The starting design is a nanobody of 114 residues, modelled against the gliding motility lipoprotein GldH from Mucilaginibacter pallidiroseus. It sits with its CDRs and part of its framework against several target loops and the strands beside them. All structures and outcomes here are computational, with predictions rather than experiments deciding how each variant fares.

Target sequence: MQGCTDPSMVIDDSREVSNHNWSYINRVKFDVKIDDTSKPYNLYLNLRVGGTYKYSNIFILLKQTSANKKKVATTRYEFKLANADGEWLGSGSGNLYSYQLPLRTKYKFPVAGTYHFEIEQNMRDNPLHDVSDVGLRVEKAQ

Starting nanobody: DVQLQESGGGLVQAGGSLRLSCAASGSVDSFSMLGWWRQAPGKEREFVARIIDNEFKDLADSVKGRFTISIDSAENTLALQMNRLKPEDTAVYYCFAADDSEYWGQGTQVTVSS

Co-folded model of the target and the binder:
């Protein structure tokens, strides 16, 4: 019961953050092979935070190095994790809240090859406490 | 190992200006993040301003419009220009740098008198 059955998925992976304290220098890294540049893709941040996470939001940097390594693009994202009343918007599992947050929608890669992605926390606290897991999902879009 | 040394702190009247500098033993252009944090007595260290990848500048809301952060590559320094200083800006200001490791300076005292 461990196989993936999602044919649109290119990658859906997450890394546990050591001691659940995410420092600026602990960049979460993924290599993603893109074979078909005629299709659009959706990119998501996978994120799990604990119930004591201090903020209602999170900023991250997504660094994308192109397949030919000539271009590095850095984009800053903000995501809402809780509403104004402090209710978590993620899916609960024990004392953890899980999110799959849109980074890029219907994105077309310019060239085929292996892209390098790095995800860095961009909050003003370092380390950022109570972050359990950080990951990347890349899927073919419709 | 990178060493950071702050200078330019001191006593200034409210409304005045100071310029902080941070000298680095390594190239300032090589860090993915450079910035300034500050700590007032009895408080936790708080963010002031940073430059990310020599490109994105991020400033705390309390200092936007008053403080400017910059890199002087020729002098190999990070600078913080502080204008229209207020008593609540009183703190020890720390230079911060990160690449694959994190580095802190020893701090410089800024005191703003009313």
């Amino acid at each position: 019961m461990q196989g993936c059955t999602d044919p649109s998925m290119v990658i859906d992976d997450s890394r546990e953050v050591s001691n659940h304290n995410w420092s600026y220098i602990n960049r979460v890294k993924f290599d993603v092979k893109i074979d078909d540049t005629s299709k659009p893709y959706n990119l998501y941040l996978n994120l799990r935070v604990g119930g004591t996470y201090k903020y209602s939001n999170i900023f991250i940097l997504l660094k994308q190095t192109s397949a030919n390594k000539k271009k590095v693009a850095t984009t800053r994202y903000e995501f809402k994790l809780a509403n104004a009343d402090g209710e978590w918007l993620g899916s609960g599992s024990g004392n953890l809240y899980s999110y799959q947050l849109p980074l890029r929608t219907k994105y077309k890669f310019p060239v085929a090859g292996t892209y390098h992605f790095e995800i860095e926390q961009n909050m003003r606290d370092n380390p950022l406490h109570d972050v359990s897991d950080v990951g990347l999902r890349v899927e073919k879009a419709q | 190992d990178v060493q950071l040394q702050e200078s330019g702190g001191g006593l200034v009247q409210a409304g005045g200006s100071l310029r902080l500098s941070c000298a680095a033993s390594g190239s300032v252009d090589s860090f993915s993040m450079l910035g300034w944090w500050r700590q007032a007595p009895g408080k936790e260290r708080e963010f002031v301003a940073r430059i990310i990848d020599n490109e994105f500048k991020d400033l705390a809301d309390s200092v936007k419009g008053r403080f400017t952060i910059s890199i002087d590559s020729a002098e190999n320094t990070l600078a913080l220009q502080m204008n229209r200083l207020k008593p609540e800006d009183t703190a020890v200001y720390y230079c911060f740098a990160a690449d694959d490791s994190e580095y802190w300076g020893q701090g410089t005292q800024v005191t703003v008198s009313s």

Numbering is sequential along each chain, with no antibody scheme applied. The binder's M33, W37 and F96 gather around target Y24, while S32, D99 and D100 engage target R27. Binder E102 lies against target I25 and hydrogen-bonds to N126. In CDR2, R50 reaches target Y24, N122 and M123, D53 pairs with target K63, and D58 with target R76 and R124. Binder F47 and L59 also meet R124.

In the D58→E, S101→I variant, the predicted bond with the target is weaker than in the starting design, and the model finds no reliable placement. D58 forms salt bridges with target R76 and R124, whereas S101 in CDR3 only grazes target I25. Glutamate's extra length may misplace the charge, or isoleucine may crowd the loop; the paired change cannot say which.

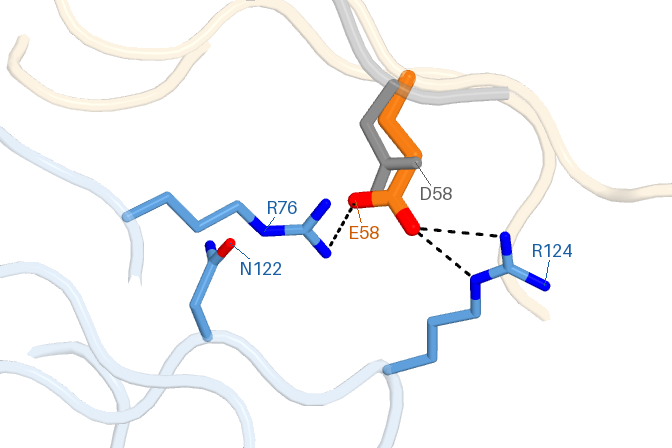
D58→E near target R76, N122 and R124, with the old side chain gray, the new one orange and target residues blue. Dashes in these pictures mark polar contacts in a single prediction; some don't hold up in repeat predictions, and the text doesn't count them.

For R50→N, predicted affinity is down, with no dependable binding geometry. The CDR2 arginine hydrogen-bonds to target Y24 and N122 and to the backbone of N122 and M123. Asparagine removes a positive charge close to target R76, but is probably too short to maintain that network. The starting design remains the working design.

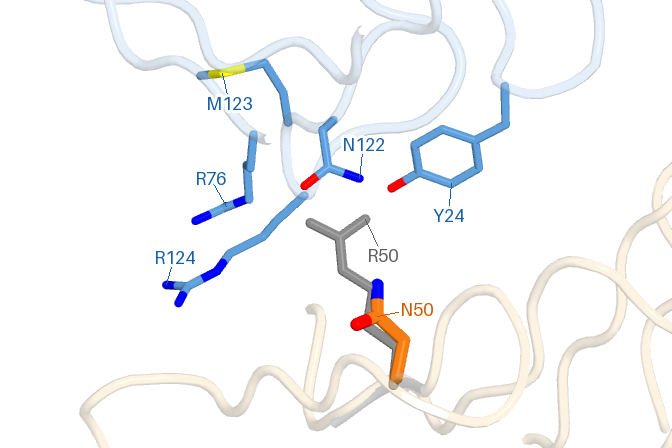
R50→N laid onto the earlier design's pose, with target Y24, R76, N122, M123 and R124.

The F56→W, K57→T variant should bind far more tightly than the working design. Neither original CDR2 residue holds a steady contact, but W56 lies against target strand residues T74, T75 and R76. Its larger ring plausibly covers surface that phenylalanine misses, although T57, still out of contact, could help indirectly. Nearby, binder I52 gains packing against target N122, while R50 gives up a hydrogen bond to that residue. Both mutations are carried forward.

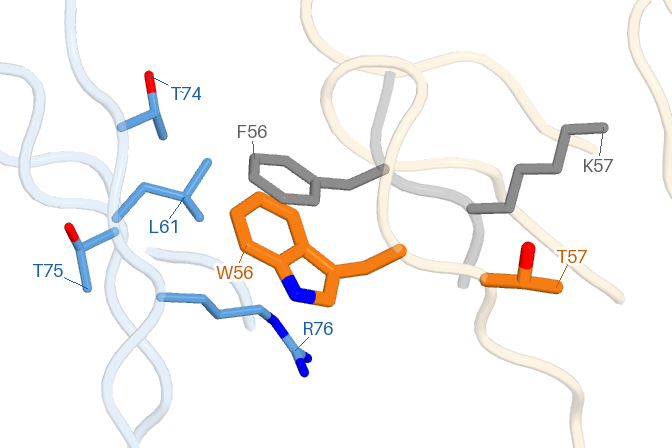
F56→W and K57→T, with target L61, T74, T75 and R76.

Engineered into the working design, S32→G and E102→G sharply loosen predicted binding and leave the complex uncertain. S32 in CDR1 hydrogen-bonds to target R27, and E102 in CDR3 contacts target I25 and N126. Glycine removes these side chains and makes the backbone more flexible, so either loop could be responsible.

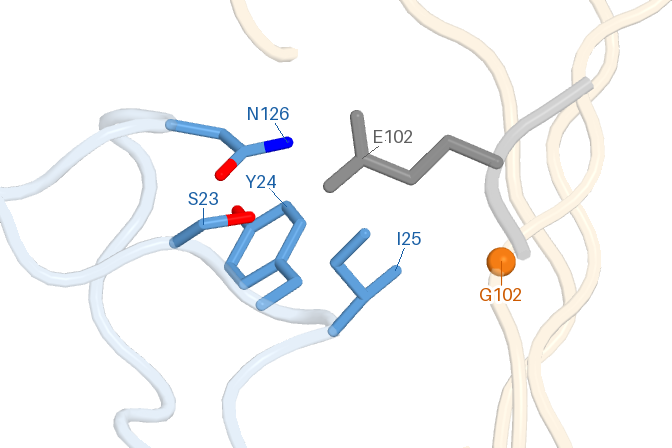
E102→G, with target S23, Y24, I25 and N126.

With M33→F and F96→Y, the binder is expected to hold the target much more loosely, and no convincing arrangement emerges. Both original residues, in CDR1 and CDR3 respectively, rest against target Y24. A rigid ring replacing flexible methionine, or a hydroxyl added to phenylalanine, may overfill the space around that tyrosine.

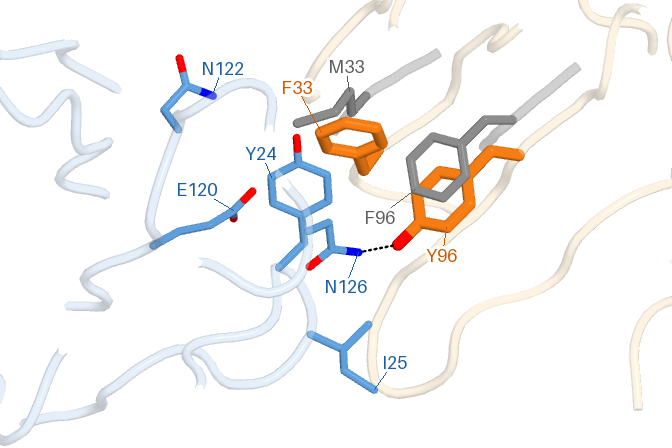
M33→F and F96→Y, with target Y24, I25, E120, N122 and N126.

In the R50→H variant, the modelled association is far weaker, and the binder's position is unresolved. In the working design, R50 bonds to the backbone of target N122 and M123 and lies along N122 and R124. Histidine can donate hydrogen bonds, but like asparagine it probably lacks the necessary reach.

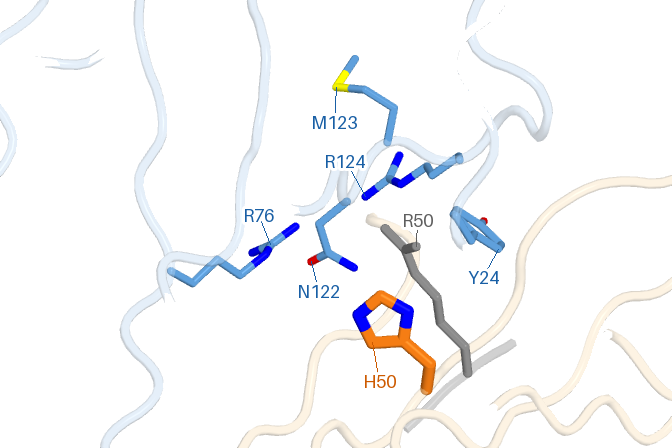
R50→H, with target Y24, R76, N122, M123 and R124.

For W56→Q with D100→I, predicted affinity drops steeply, without a trustworthy model of the complex. Glutamine gives up the broad ring covering target T74, T75 and R76. Isoleucine cannot reproduce the salt bridge between D100, in CDR3, and target R27. Either loss could explain the result.

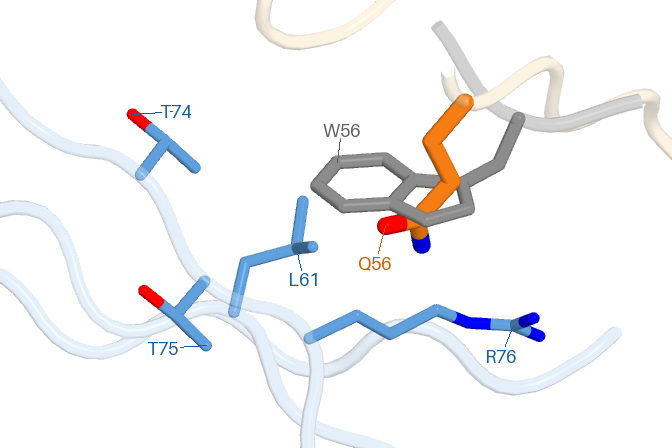
W56→Q, with target L61, T74, T75 and R76.

The D53→Q, D99→N variant should bind more tightly than the working design. D53 has a salt bridge to target K63 and a hydrogen bond to T74, whereas Q53 only brushes T74. N99 keeps the backbone hydrogen bond to target R27. These contacts do not explain the gain, though they show that the K63 pairing is dispensable here. Both neutral amides join the working design.

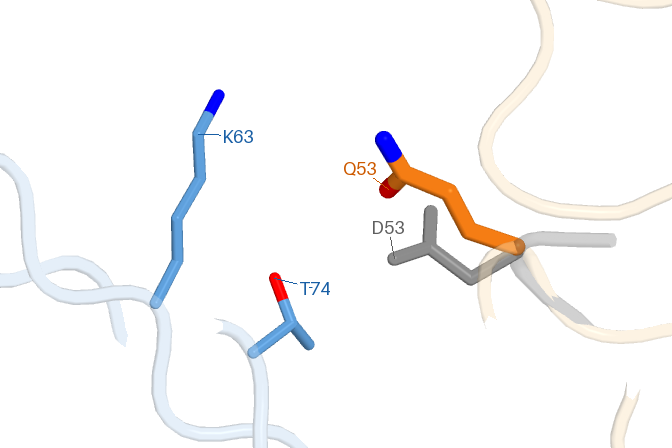
D53→Q, with target K63 and T74.

Introduced into this new working design, R50→S greatly loosens predicted binding, and the nanobody no longer docks convincingly. Serine's small hydroxyl side chain is unlikely to reach the backbone of target N122 and M123, or to fill the space arginine occupies beside R124.

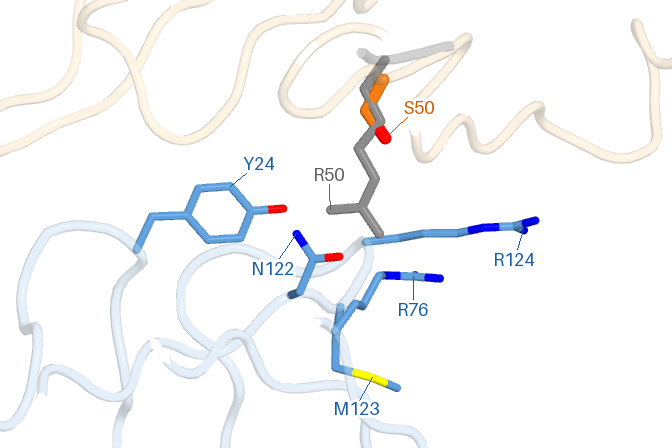
R50→S, with target Y24, R76, N122, M123 and R124.

With F96→L, the binder is expected to grip far less firmly, and its placement becomes unreliable. Leucine keeps the hydrophobic character but loses the flat ring against target Y24. Because this mutation stands alone, it suggests that the shape of phenylalanine matters as well as its greasiness.

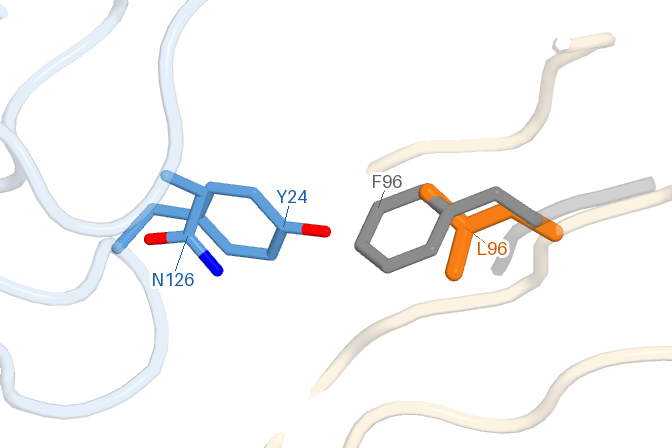
F96→L, with target Y24 and N126.

In the D58→K, D100→E variant, the computed interaction is much weaker, with no settled orientation. Lysine puts a positive charge where D58 pairs with target R124, which should be repulsive. Glutamate preserves the charge facing target R27 but lengthens the side chain. Charge reversal is the more obvious suspect, although neither mutation is isolated.

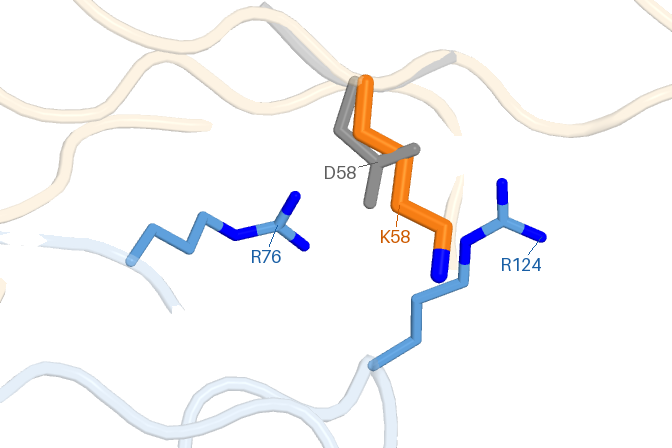
D58→K laid onto the earlier design's pose, with target R76 and R124.

For D58→S with L59→D, predicted affinity falls heavily and the binding mode is undetermined. Serine forfeits the salt bridge to target R124. L59 bonds to that arginine through the backbone, which aspartate could in principle still do. Moving the acid one position along CDR2 apparently fails to replace D58, though D59 may carry its own cost.

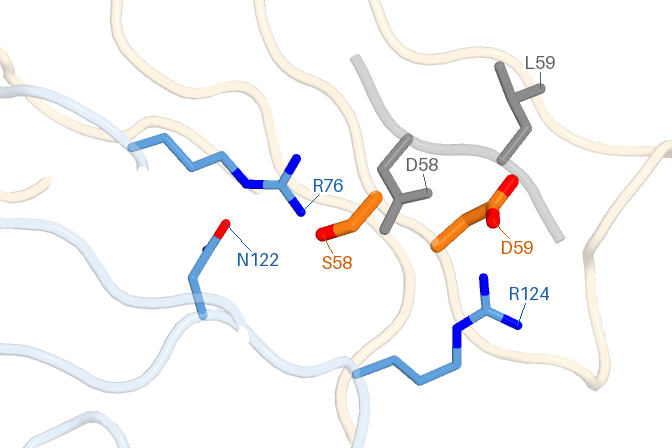
D58→S and L59→D, with target R76, N122 and R124.

The E102→K variant should bind far less tightly than the working design, and the model cannot place it reliably. Glutamate rests against target I25 and can accept a hydrogen bond from N126. Lysine retains a long carbon chain but ends in a positively charged donor, suggesting that the chemistry at the tip matters.

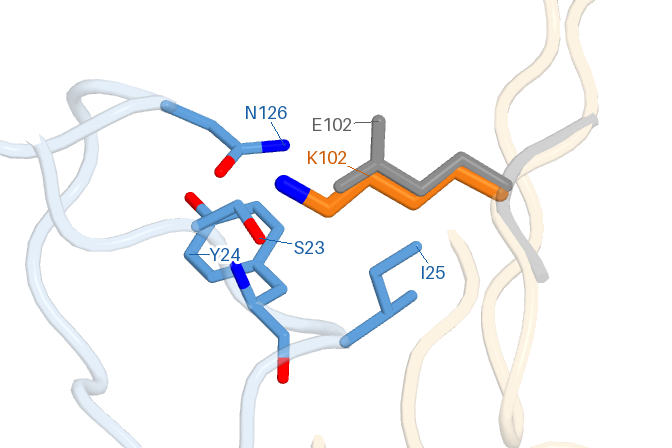
E102→K laid onto the earlier design's pose, with target S23, Y24, I25 and N126.

Built into the working design, A98→M tightens predicted binding. The CDR3 alanine makes no consistent contact, while methionine reaches target Y24 and I25. Its flexible, nonpolar chain probably fills unused space against these hydrophobic side chains. The gain comes despite the loss of binder S32's hydrogen bond to target R27, and M98 is kept.

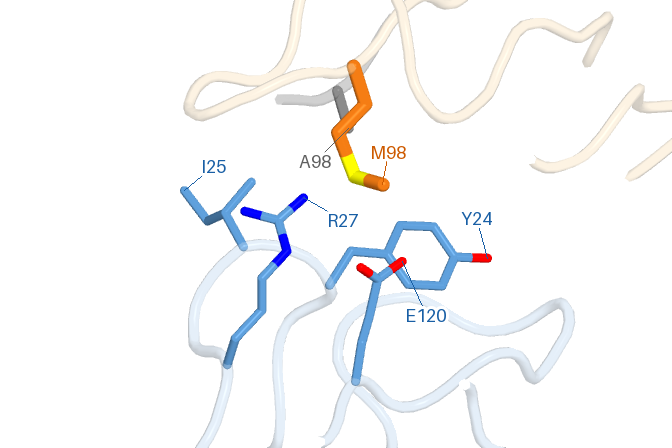
A98→M, with target Y24, I25, R27 and E120.

With I52→Y and L59→N, the binder is expected to hold the target about as well as the working design. I52 nestles against target L61, R76 and N122; tyrosine keeps L61, loses R76 and hydrogen-bonds to N122. N59 preserves the backbone bond to target R124. Elsewhere, binder S32 regains target R27 and W37 meets Y24, while Q53 leaves target T74 and W56 leaves T75. These exchanges seem to cancel, and the working design is unchanged.

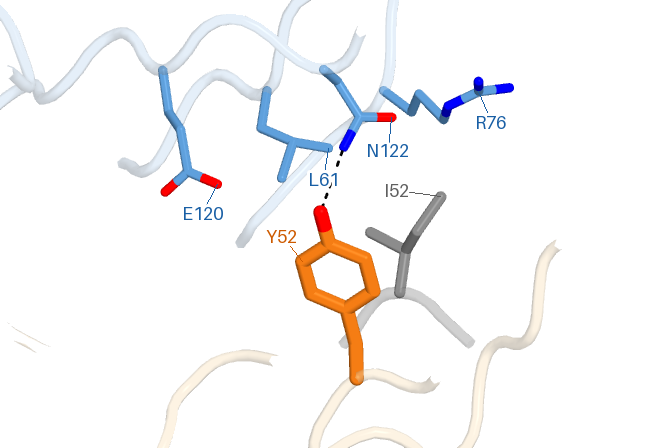
I52→Y, with target L61, R76, E120 and N122.

In the R50→I, I52→M variant, the predicted attachment is far weaker, and no credible complex forms in the model. Isoleucine cannot supply R50's hydrogen bonds to target Y24 and the N122–M123 backbone. Methionine might also disturb packing against target L61, R76 and N122, but the earlier substitutions at position 50 suggest that losing arginine is enough.

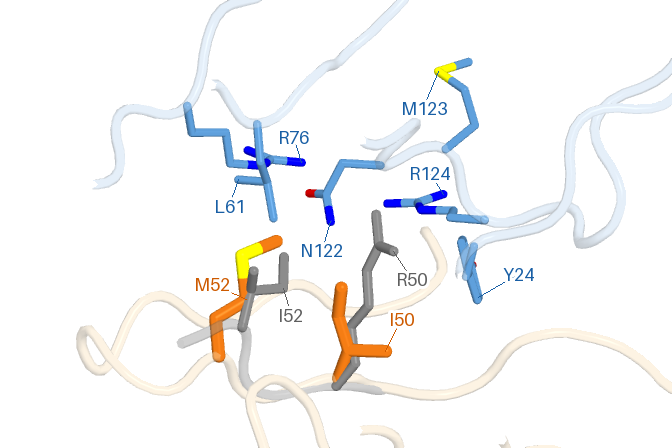
R50→I and I52→M laid onto the earlier design's pose, with target Y24, L61, R76, N122, M123 and R124.

For I52→R, predicted affinity is sharply down. Arginine only skims target L61 and T74, giving up isoleucine's packing. Binder W56 loses target T75 and R76 and meets N122 instead, while Q53 loses T74. Since tyrosine is accommodated here alongside N59, bulk alone is an unlikely cause; a positive charge near target R76 and binder R50 is more plausible.

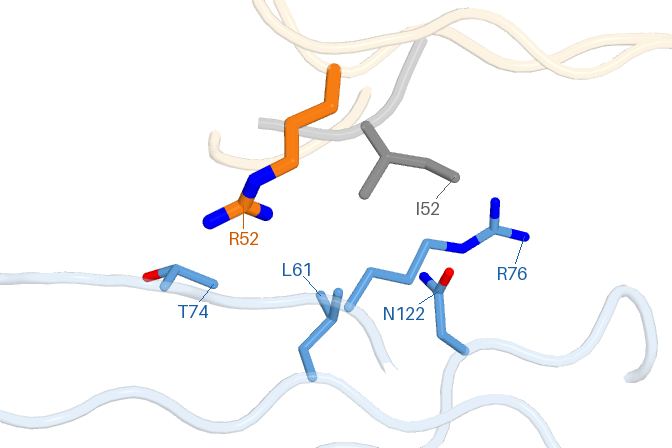
I52→R, with target L61, T74, R76 and N122.

The S32→D, R50→D variant should bind much less tightly than the working design, and its docking is uncertain. S32 now has only slight contact with target R27. Acids might seem to suit both R27 and target R76, but aspartate at position 50 cannot donate arginine's hydrogen bonds to the target backbone. That loss probably dominates, leaving the effect of D32 unknown.

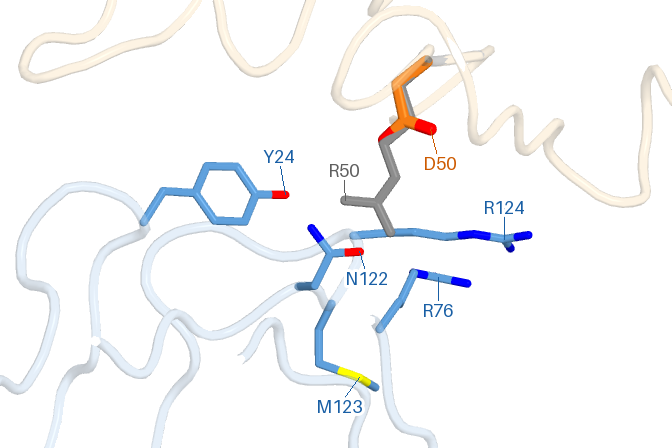
R50→D laid onto the earlier design's pose, with target Y24, R76, N122, M123 and R124.

The best design overall carries D53→Q, F56→W, K57→T, A98→M and D99→N. Its interface is modelled with confidence, and its predicted binding is far stronger than that of the starting design.

Final nanobody: DVQLQESGGGLVQAGGSLRLSCAASGSVDSFSMLGWWRQAPGKEREFVARIIQNEWTDLADSVKGRFTISIDSAENTLALQMNRLKPEDTAVYYCFAMNDSEYWGQGTQVTVSS

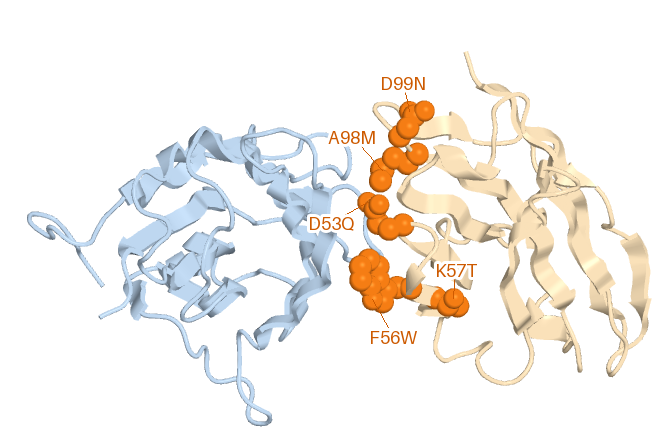
The whole final complex, with the target pale blue, the binder pale orange and side chains that differ from the start as orange spheres.

The predictions favor a binder that grips the target's N122–R124 loop and encloses Y24. Binder position 50 wants arginine, apparently for its reach and hydrogen-bond donors, despite the nearby target R76. Around target Y24 and I25, they favor phenylalanine at binder position 96, methionine at 98 and glutamate at 102, which also bonds to target N126. M33 and the aspartates at 58 and 100, facing target R124 and R27, are worth keeping, although each is changed only in combination.

On the target strands, the favored arrangement is a broad tryptophan at binder position 56 over T75 and R76, with an uncharged packing residue at 52. Positions 59 and 99 bond through their backbones and allow some variation, and the salt bridge to target K63 is optional. The changes to avoid are replacing R50, trading the ring of F96 for leucine, and putting positive charge at 52, at 102 or, less certainly, at 58.